User: A loop phenylalanine, the second of an adjacent pair, stands out at this site on a DUF2922 domain-containing protein from Bacillota.

The target is: MEKSKLEMEFKDETGKKFTISIDDPREDLTEVEVRAAMDEIVNRNIFFTATGEIVAAEGARFITTTIEELAI

The starting antibody Fv is: VH: QVQLVQSGAEVKKPGASVKVSCKASGYTFTNSFIHWVRQAPGQGLEWVGWINPEDGKTPYAQKFRGRVTMTRDTSISTAYMELSRLRSDDTAVYYCARRPHTDNSSGIALDPWGRGTLVTVSS VL: QAVLTQPPSVSGAPGQRVTISCTGSSSNTFFQLHVHWYQQLPGTAPKLLIYENNKRPSGVPDRFSGSKSGTSASLAITGLQAEDEADYYCQSLYLFPGNQVFGGGTQLTVL

Co-folded model of the target and the binder:
Amino acid sequence: MEKSKLEMEFKDETGKKFTISIDDPREDLTEVEVRAAMDEIVNRNIFFTATGEIVAAEGARFITTTIEELAI
Amino acid sequence: QVQLVQSGAEVKKPGASVKVSCKASGYTFTNSFIHWVRQAPGQGLEWVGWINPEDGKTPYAQKFRGRVTMTRDTSISTAYMELSRLRSDDTAVYYCARRPHTDNSSGIALDPWGRGTLVTVSS
Amino acid sequence: QAVLTQPPSVSGAPGQRVTISCTGSSSNTFFQLHVHWYQQLPGTAPKLLIYENNKRPSGVPDRFSGSKSGTSASLAITGLQAEDEADYYCQSLYLFPGNQVFGGGTQLTVL
Repeated sequence: MEKSKLEMEFKDETGKKFTISIDDPREDLTEVEVRAAMDEIVNRNIFFTATGEIVAAEGARFITTTIEELAI
Repeated sequence: QVQLVQSGAEVKKPGASVKVSCKASGYTFTNSFIHWVRQAPGQGLEWVGWINPEDGKTPYAQKFRGRVTMTRDTSISTAYMELSRLRSDDTAVYYCARRPHTDNSSGIALDPWGRGTLVTVSS
Repeated sequence: QAVLTQPPSVSGAPGQRVTISCTGSSSNTFFQLHVHWYQQLPGTAPKLLIYENNKRPSGVPDRFSGSKSGTSASLAITGLQAEDEADYYCQSLYLFPGNQVFGGGTQLTVL
């Protein structure tokens, strides 16, 4: 079984890290599309953390988890 | 207990404006967003916009841009939505709803909701 | 543009299981975040039923459950009761254009 996740990492105005995760992202999602999404999150101020607004996009990653069940 | 208490029903003529209030209690007003959602009779829910009470920033749904203004008064923990140039198809119940701040990808759930304010636009 | 599609109505007999689907746009330009579900009893405001795809707020019975796979989400109600007769809405944020999107709603009838 294979599961995937996109993690998008930001900083708020105090420098605290804030991560947004999307489960089962689109398989053909490009780096350009991810950068555009992160810029929109910052520019539109869609999220607000306990310590402030999100001010910077720091990085992003795809995480793939493979689960192989043993026949026992 | 977190509560959102909305102003009473309004009857307006086409072309007028309406301003609906939403008074919050039971939490720190500036630590959550206030969303506005409307529901026309017999119809589904339609997002209008939200306000961040801390800084006053207010993204609106495209359909309402230019006609809606959302404000707040932090001294009385109250959010406002004003809709101008009213049309008969603006007749709806207008809800306010709270979006708590989240530290991660918790999503954007609305809890609680006000009881709604019926705005009727008729000639 | 982002759309959440729900069946207009579903029905079930008391004690049975029903599911309500919520299917998002498959467009590659819209990032759908978590899906939330609301119950609206007749004449009342919506109430949060399921958040973050599959989590229940305090006070919501465990016969309500949610799931999400890709752009498809589902609300399941087991042990159906007369008081479950209501309208049900899914909701999500789409990052492009950064809008809250509600499904069209599903009227549940208990037969």

Advisor: That residue is target Phe48, with numbering sequential along each chain. None of these antibodies has been made or assayed, so all structures and outcomes are computed.

User: Light-chain Phe31 rests against target Leu29, Glu33 and Ala37. How would binding shift with p.Phe31Asn?

Advisor: It would likely weaken, so the starting design remains the parent. No reliable pose emerges, but a small polar amide presumably suits this largely nonpolar patch poorly.

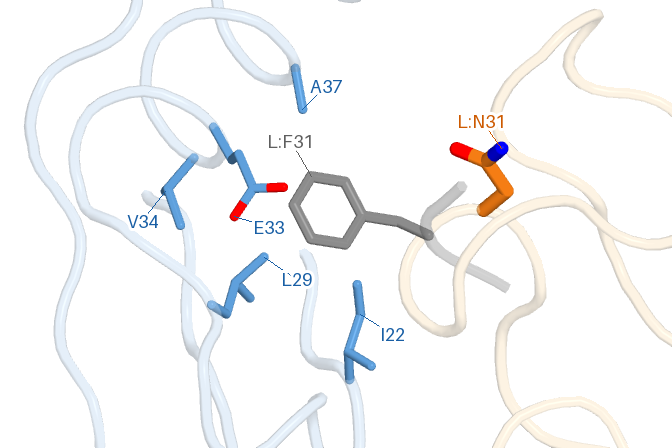
Light-chain p.Phe31Asn is shown with the old side chain gray, the new one orange, and target Leu29, Glu33 and Ala37 blue. Dashes in these pictures mark polar contacts in a single prediction; the text follows the consensus of the predictions, so the two can differ.

User: Light-chain Leu33 touches target Ile22 and Phe47. Assess whether p.Leu33Asp damages binding.

Advisor: It does; predicted binding suffers, and the parent stays. The complex cannot be placed with confidence, though burying a charge between hydrophobic residues is probably costly.

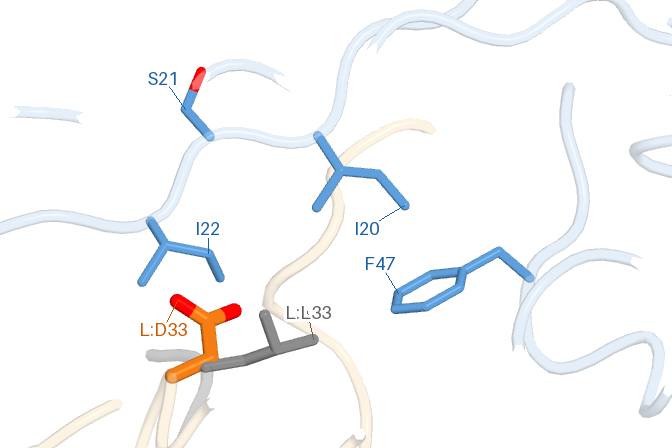
Light-chain p.Leu33Asp appears beside target Ile22 and Phe47.

User: Heavy-chain His101 lies against target Phe48. Good or bad for binding: p.His101Asp?

Advisor: Bad, by prediction, so histidine stays. The binding geometry is uncertain, but a carboxylate is plausibly a poor partner for an aromatic ring.

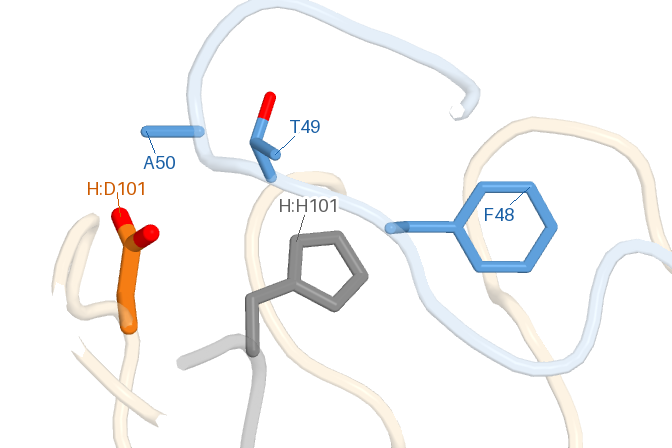
Heavy-chain p.His101Asp is drawn with target Phe48, Thr49 and Ala50.

User: Heavy-chain Asp55 sits near target Glu53, another negative charge. How would binding shift with p.Asp55Ser?

Advisor: It would probably not shift, and the parent stands. Serine replaces the repulsion with a hydrogen bond to Glu53, so the contacts leave the lack of benefit unexplained.

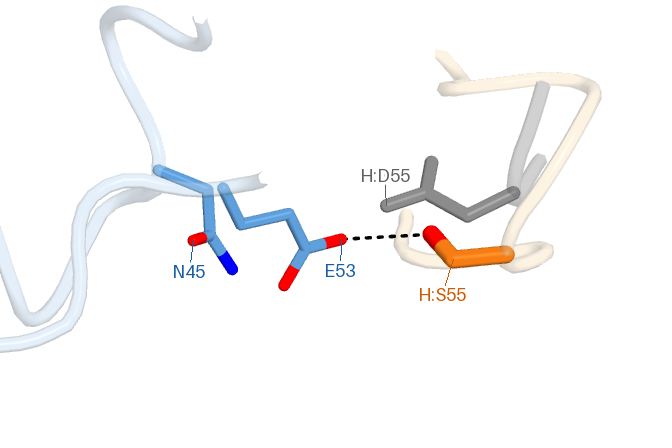
Heavy-chain p.Asp55Ser appears with target Asn45 and Glu53.

User: Back at light-chain Leu33, against target Ile22 and Phe47, assess whether p.Leu33Gln damages binding.

Advisor: It does; binding is expected to suffer, so leucine stays. There is no dependable pose. Since neutral glutamine also loses, the trouble probably extends beyond charge to lost hydrophobic contact.

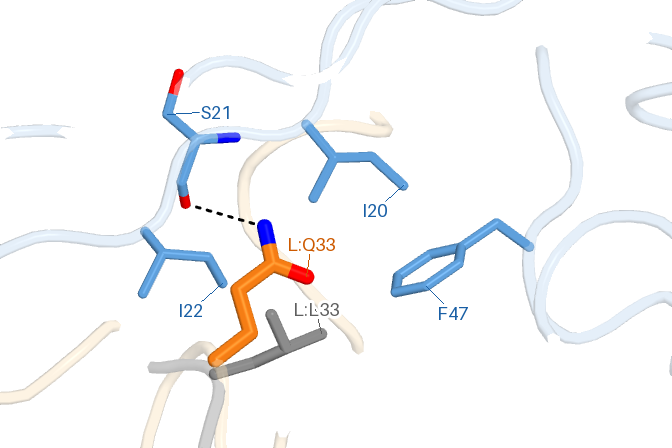
Light-chain p.Leu33Gln is shown beside target Ile22 and Phe47.

User: Light-chain Phe31 spans target Leu29, Glu33 and Ala37. Good or bad for binding: p.Phe31Met?

Advisor: Neither, as modelled, and the parent is kept. Methionine retains only the Ala37 contact, while heavy-chain Arg65 comes near the like-charged target Arg44. Given the asparagine result, hydrophobicity may matter more here than the ring.

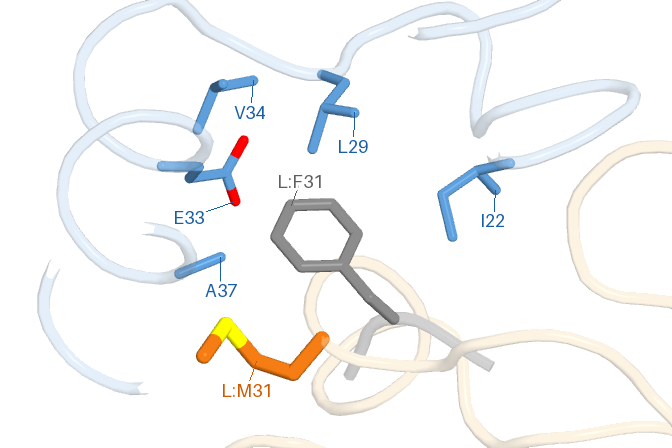
Light-chain p.Phe31Met is drawn with target Leu29, Glu33 and Ala37.

User: Heavy-chain His101 contacts target Phe48. How would binding shift with p.His101Phe?

Advisor: It would probably strengthen, and this variant becomes the parent. Phenylalanine touches target Thr49 as well as Phe48, and the broader contact may help in this background.

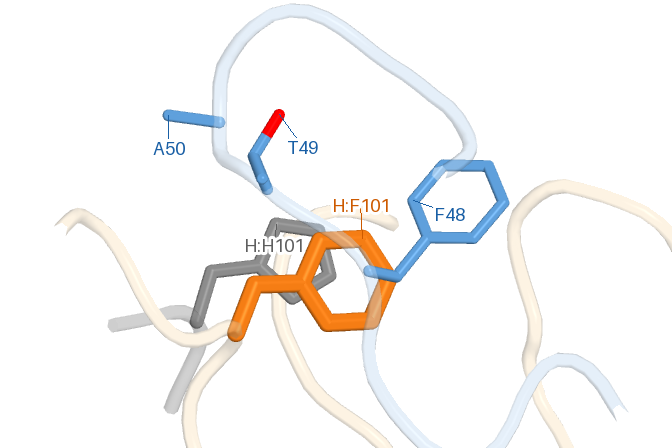
Heavy-chain p.His101Phe appears beside target Phe48 and Thr49.

User: Light-chain Gly98 only grazes target Arg44. Assess whether p.Gly98Leu damages binding.

Advisor: It doesn't; predicted binding improves greatly, and the mutation is carried forward. Leucine settles against target Arg44 and Ile46, probably filling space that glycine leaves empty. Light-chain Leu95 also reaches target Glu40, while heavy-chain Ser105 loses a backbone hydrogen bond with target Thr19.

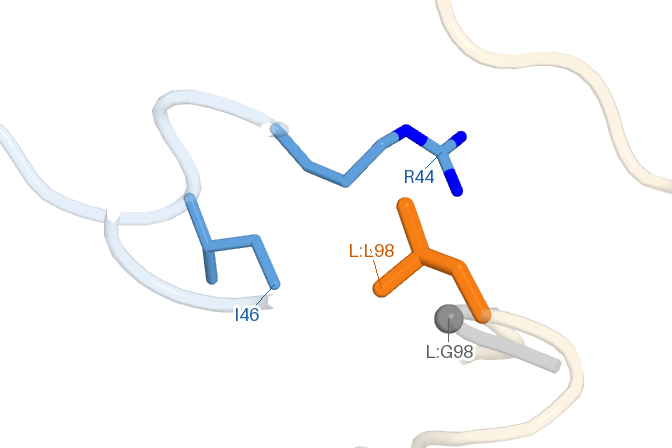
Light-chain p.Gly98Leu is shown with target Arg44 and Ile46.

User: Heavy-chain Phe101 now covers target Phe48 and Thr49. Good or bad for binding: p.Phe101Tyr?

Advisor: Bad, according to the prediction, so phenylalanine stays. Tyrosine keeps both contacts. Elsewhere, light-chain Ser69 and Gly70 lose hydrogen bonds to target Asp24, and the light-chain Phe30 backbone gains one to target Arg26. The cost may therefore be indirect.

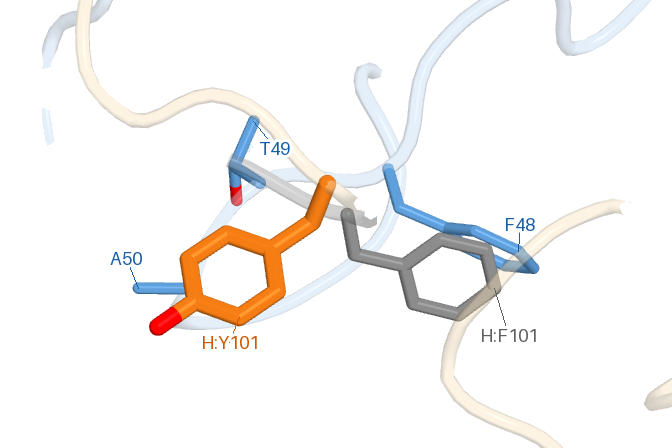
Heavy-chain p.Phe101Tyr is drawn with target Phe48, Thr49 and Ala50.

User: Light-chain Phe30 brushes target Arg26, and light-chain Phe96 lies on target Ala36, Ala37 and Glu40. How would binding shift with p.Phe30Gly plus p.Phe96Asn?

Advisor: It would probably strengthen, and both enter the parent. Gly30 still hardly meets Arg26. Asn96 touches Ala36 and hydrogen-bonds to its backbone, while its own backbone bonds to Glu40. Light-chain Phe31 and Thr71 gain contact with target Val34 and Arg26, respectively. A polar fit along the helix may help, but this trial isolates neither mutation.

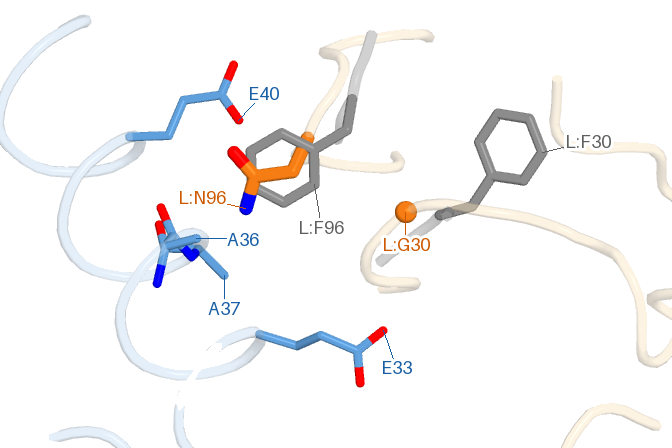
Light-chain p.Phe96Asn, paired with p.Phe30Gly, appears with target Ala36, Ala37 and Glu40.

User: Heavy-chain Phe33 meets target Phe47 and Phe48, while light-chain Gly30 skims target Arg26. Assess whether heavy-chain p.Phe33Val with light-chain p.Gly30Ser damages binding.

Advisor: It does; computed binding suffers, and neither is kept. Valine scarcely reaches Phe48 and serine only skims Arg26, although light-chain Leu93 gains contact with target Ile46. Lost aromatic packing is a plausible cause, but the two effects cannot be separated.

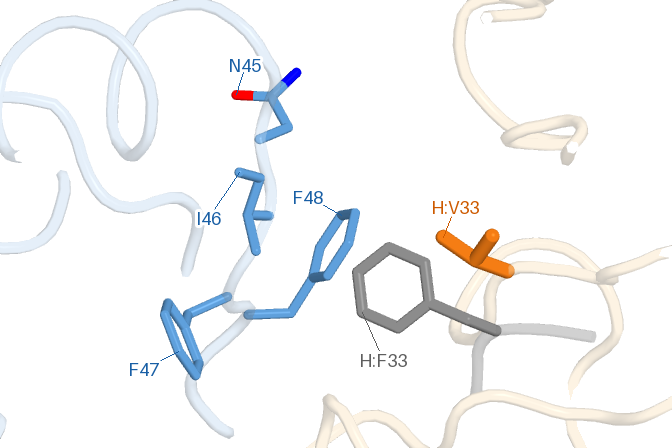
Heavy-chain p.Phe33Val is shown beside target Phe47 and Phe48.

User: Heavy-chain Asn52 grazes target Phe48, and light-chain Leu98 rests on target Arg44 and Ile46. Good or bad for binding: p.Asn52Asp with p.Leu98Trp?

Advisor: Very bad, as predicted here, so the parent stands. Asp52 hydrogen-bonds to target Asn45, and Trp98 keeps leucine's partners while its backbone bonds to target Glu40. However, heavy-chain Phe33 leaves target Phe47, heavy-chain Thr102 loses its backbone bond with target Phe48, and heavy-chain Asp103 loses its salt bridge to target Lys16. Added bulk, added charge or both may displace the heavy chain.

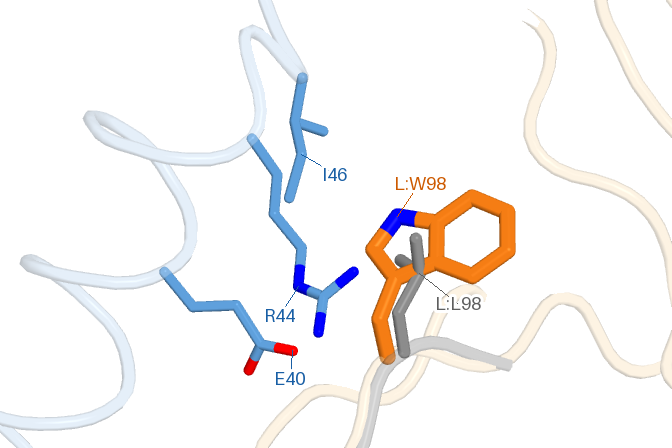
Light-chain p.Leu98Trp is drawn with target Glu40, Arg44 and Ile46.

User: Heavy-chain Phe101 still contacts target Phe48 and Thr49. How would binding shift if the current parent took on p.Phe101Tyr?

Advisor: It would probably not shift, so the parent is unchanged. Both contacts persist, and tyrosine's earlier penalty seems to depend on the surrounding sequence.

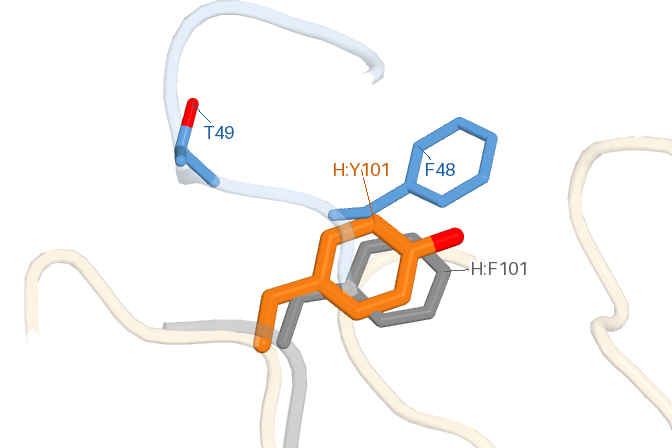
Heavy-chain p.Phe101Tyr appears beside target Phe48 and Thr49.

User: Starting from those same contacts, assess whether heavy-chain p.Phe101His damages binding.

Advisor: It doesn't; modelled binding is stable, and phenylalanine is retained. Histidine touches only target Phe48, suggesting that the Thr49 contact is dispensable in this parent.

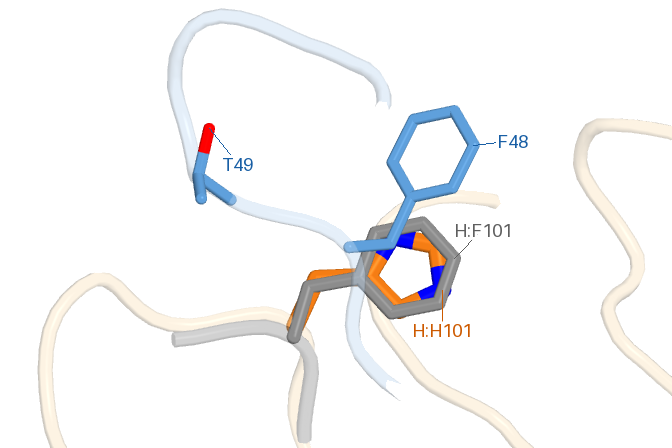
Heavy-chain p.Phe101His is shown with target Phe48 and Thr49.

User: Light-chain Leu98 leans on target Arg44 and Ile46. Good or bad for binding: p.Leu98Gln?

Advisor: Bad, with a large predicted loss, so leucine stays. Glutamine keeps Ile46 and gains a backbone hydrogen bond to target Glu40, but gives up Arg44. A polar amide probably cannot replace leucine's nonpolar surface.

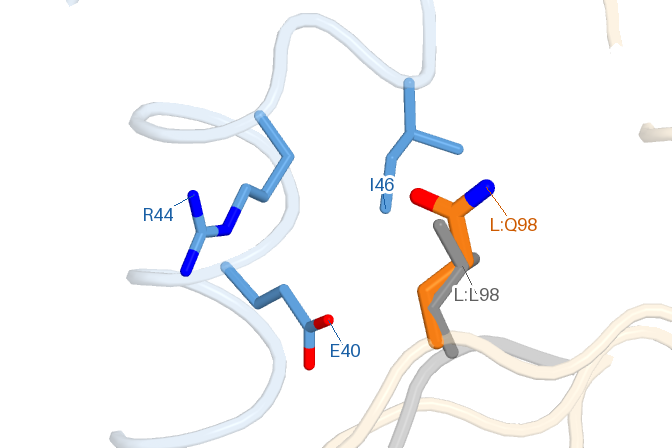
Light-chain p.Leu98Gln is drawn with target Glu40, Arg44 and Ile46.

User: Which design comes out best overall?

Advisor: The one with heavy-chain p.His101Phe and light-chain p.Phe30Gly, p.Phe96Asn and p.Gly98Leu, which is predicted to bind far better than the start and has a confidently modelled interface.

Its sequence is: VH: QVQLVQSGAEVKKPGASVKVSCKASGYTFTNSFIHWVRQAPGQGLEWVGWINPEDGKTPYAQKFRGRVTMTRDTSISTAYMELSRLRSDDTAVYYCARRPFTDNSSGIALDPWGRGTLVTVSS VL: QAVLTQPPSVSGAPGQRVTISCTGSSSNTGFQLHVHWYQQLPGTAPKLLIYENNKRPSGVPDRFSGSKSGTSASLAITGLQAEDEADYYCQSLYLNPLNQVFGGGTQLTVL

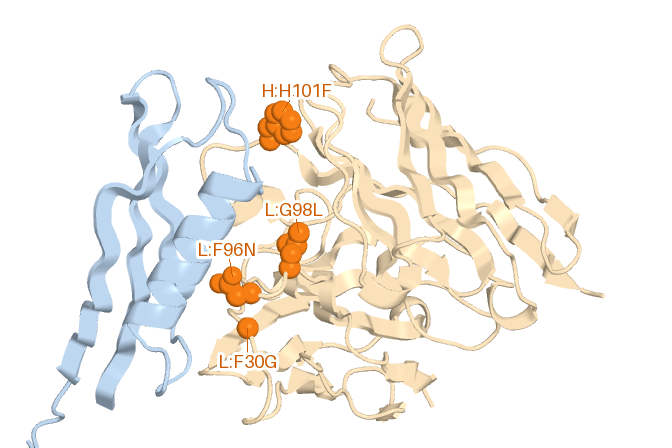
The whole complex shows the target in pale blue and the binder in pale orange, with changed side chains as orange spheres.

User: What does this target want from a binder?

Advisor: The predictions favor hydrophobic side chains at three light-chain positions: Leu98 against target Arg44 and Ile46, Leu33 against target Ile22 and Phe47, and phenylalanine or methionine at 31 near target Ala37. Light-chain Asn96 and Gly30 are favored as a pair.

Around target Phe48, they favor heavy-chain rings: probably Phe33, and Phe101, where tyrosine or histidine does about as well in the best design. Heavy-chain Trp50 and Arg99 engage target Ile46, heavy-chain Asp103 pairs with target Lys16, and the light-chain framework hydrogen-bonds to target Asp24, though no trial mutates these supports.

They disfavor polar replacements at light-chain 31, 33 and 98, glycine at light-chain 98, and aspartate at heavy-chain 101, along with heavy-chain Val33 plus light-chain Ser30 and heavy-chain Asp52 plus light-chain Trp98. An extra hydrogen bond does not by itself promise better predicted binding.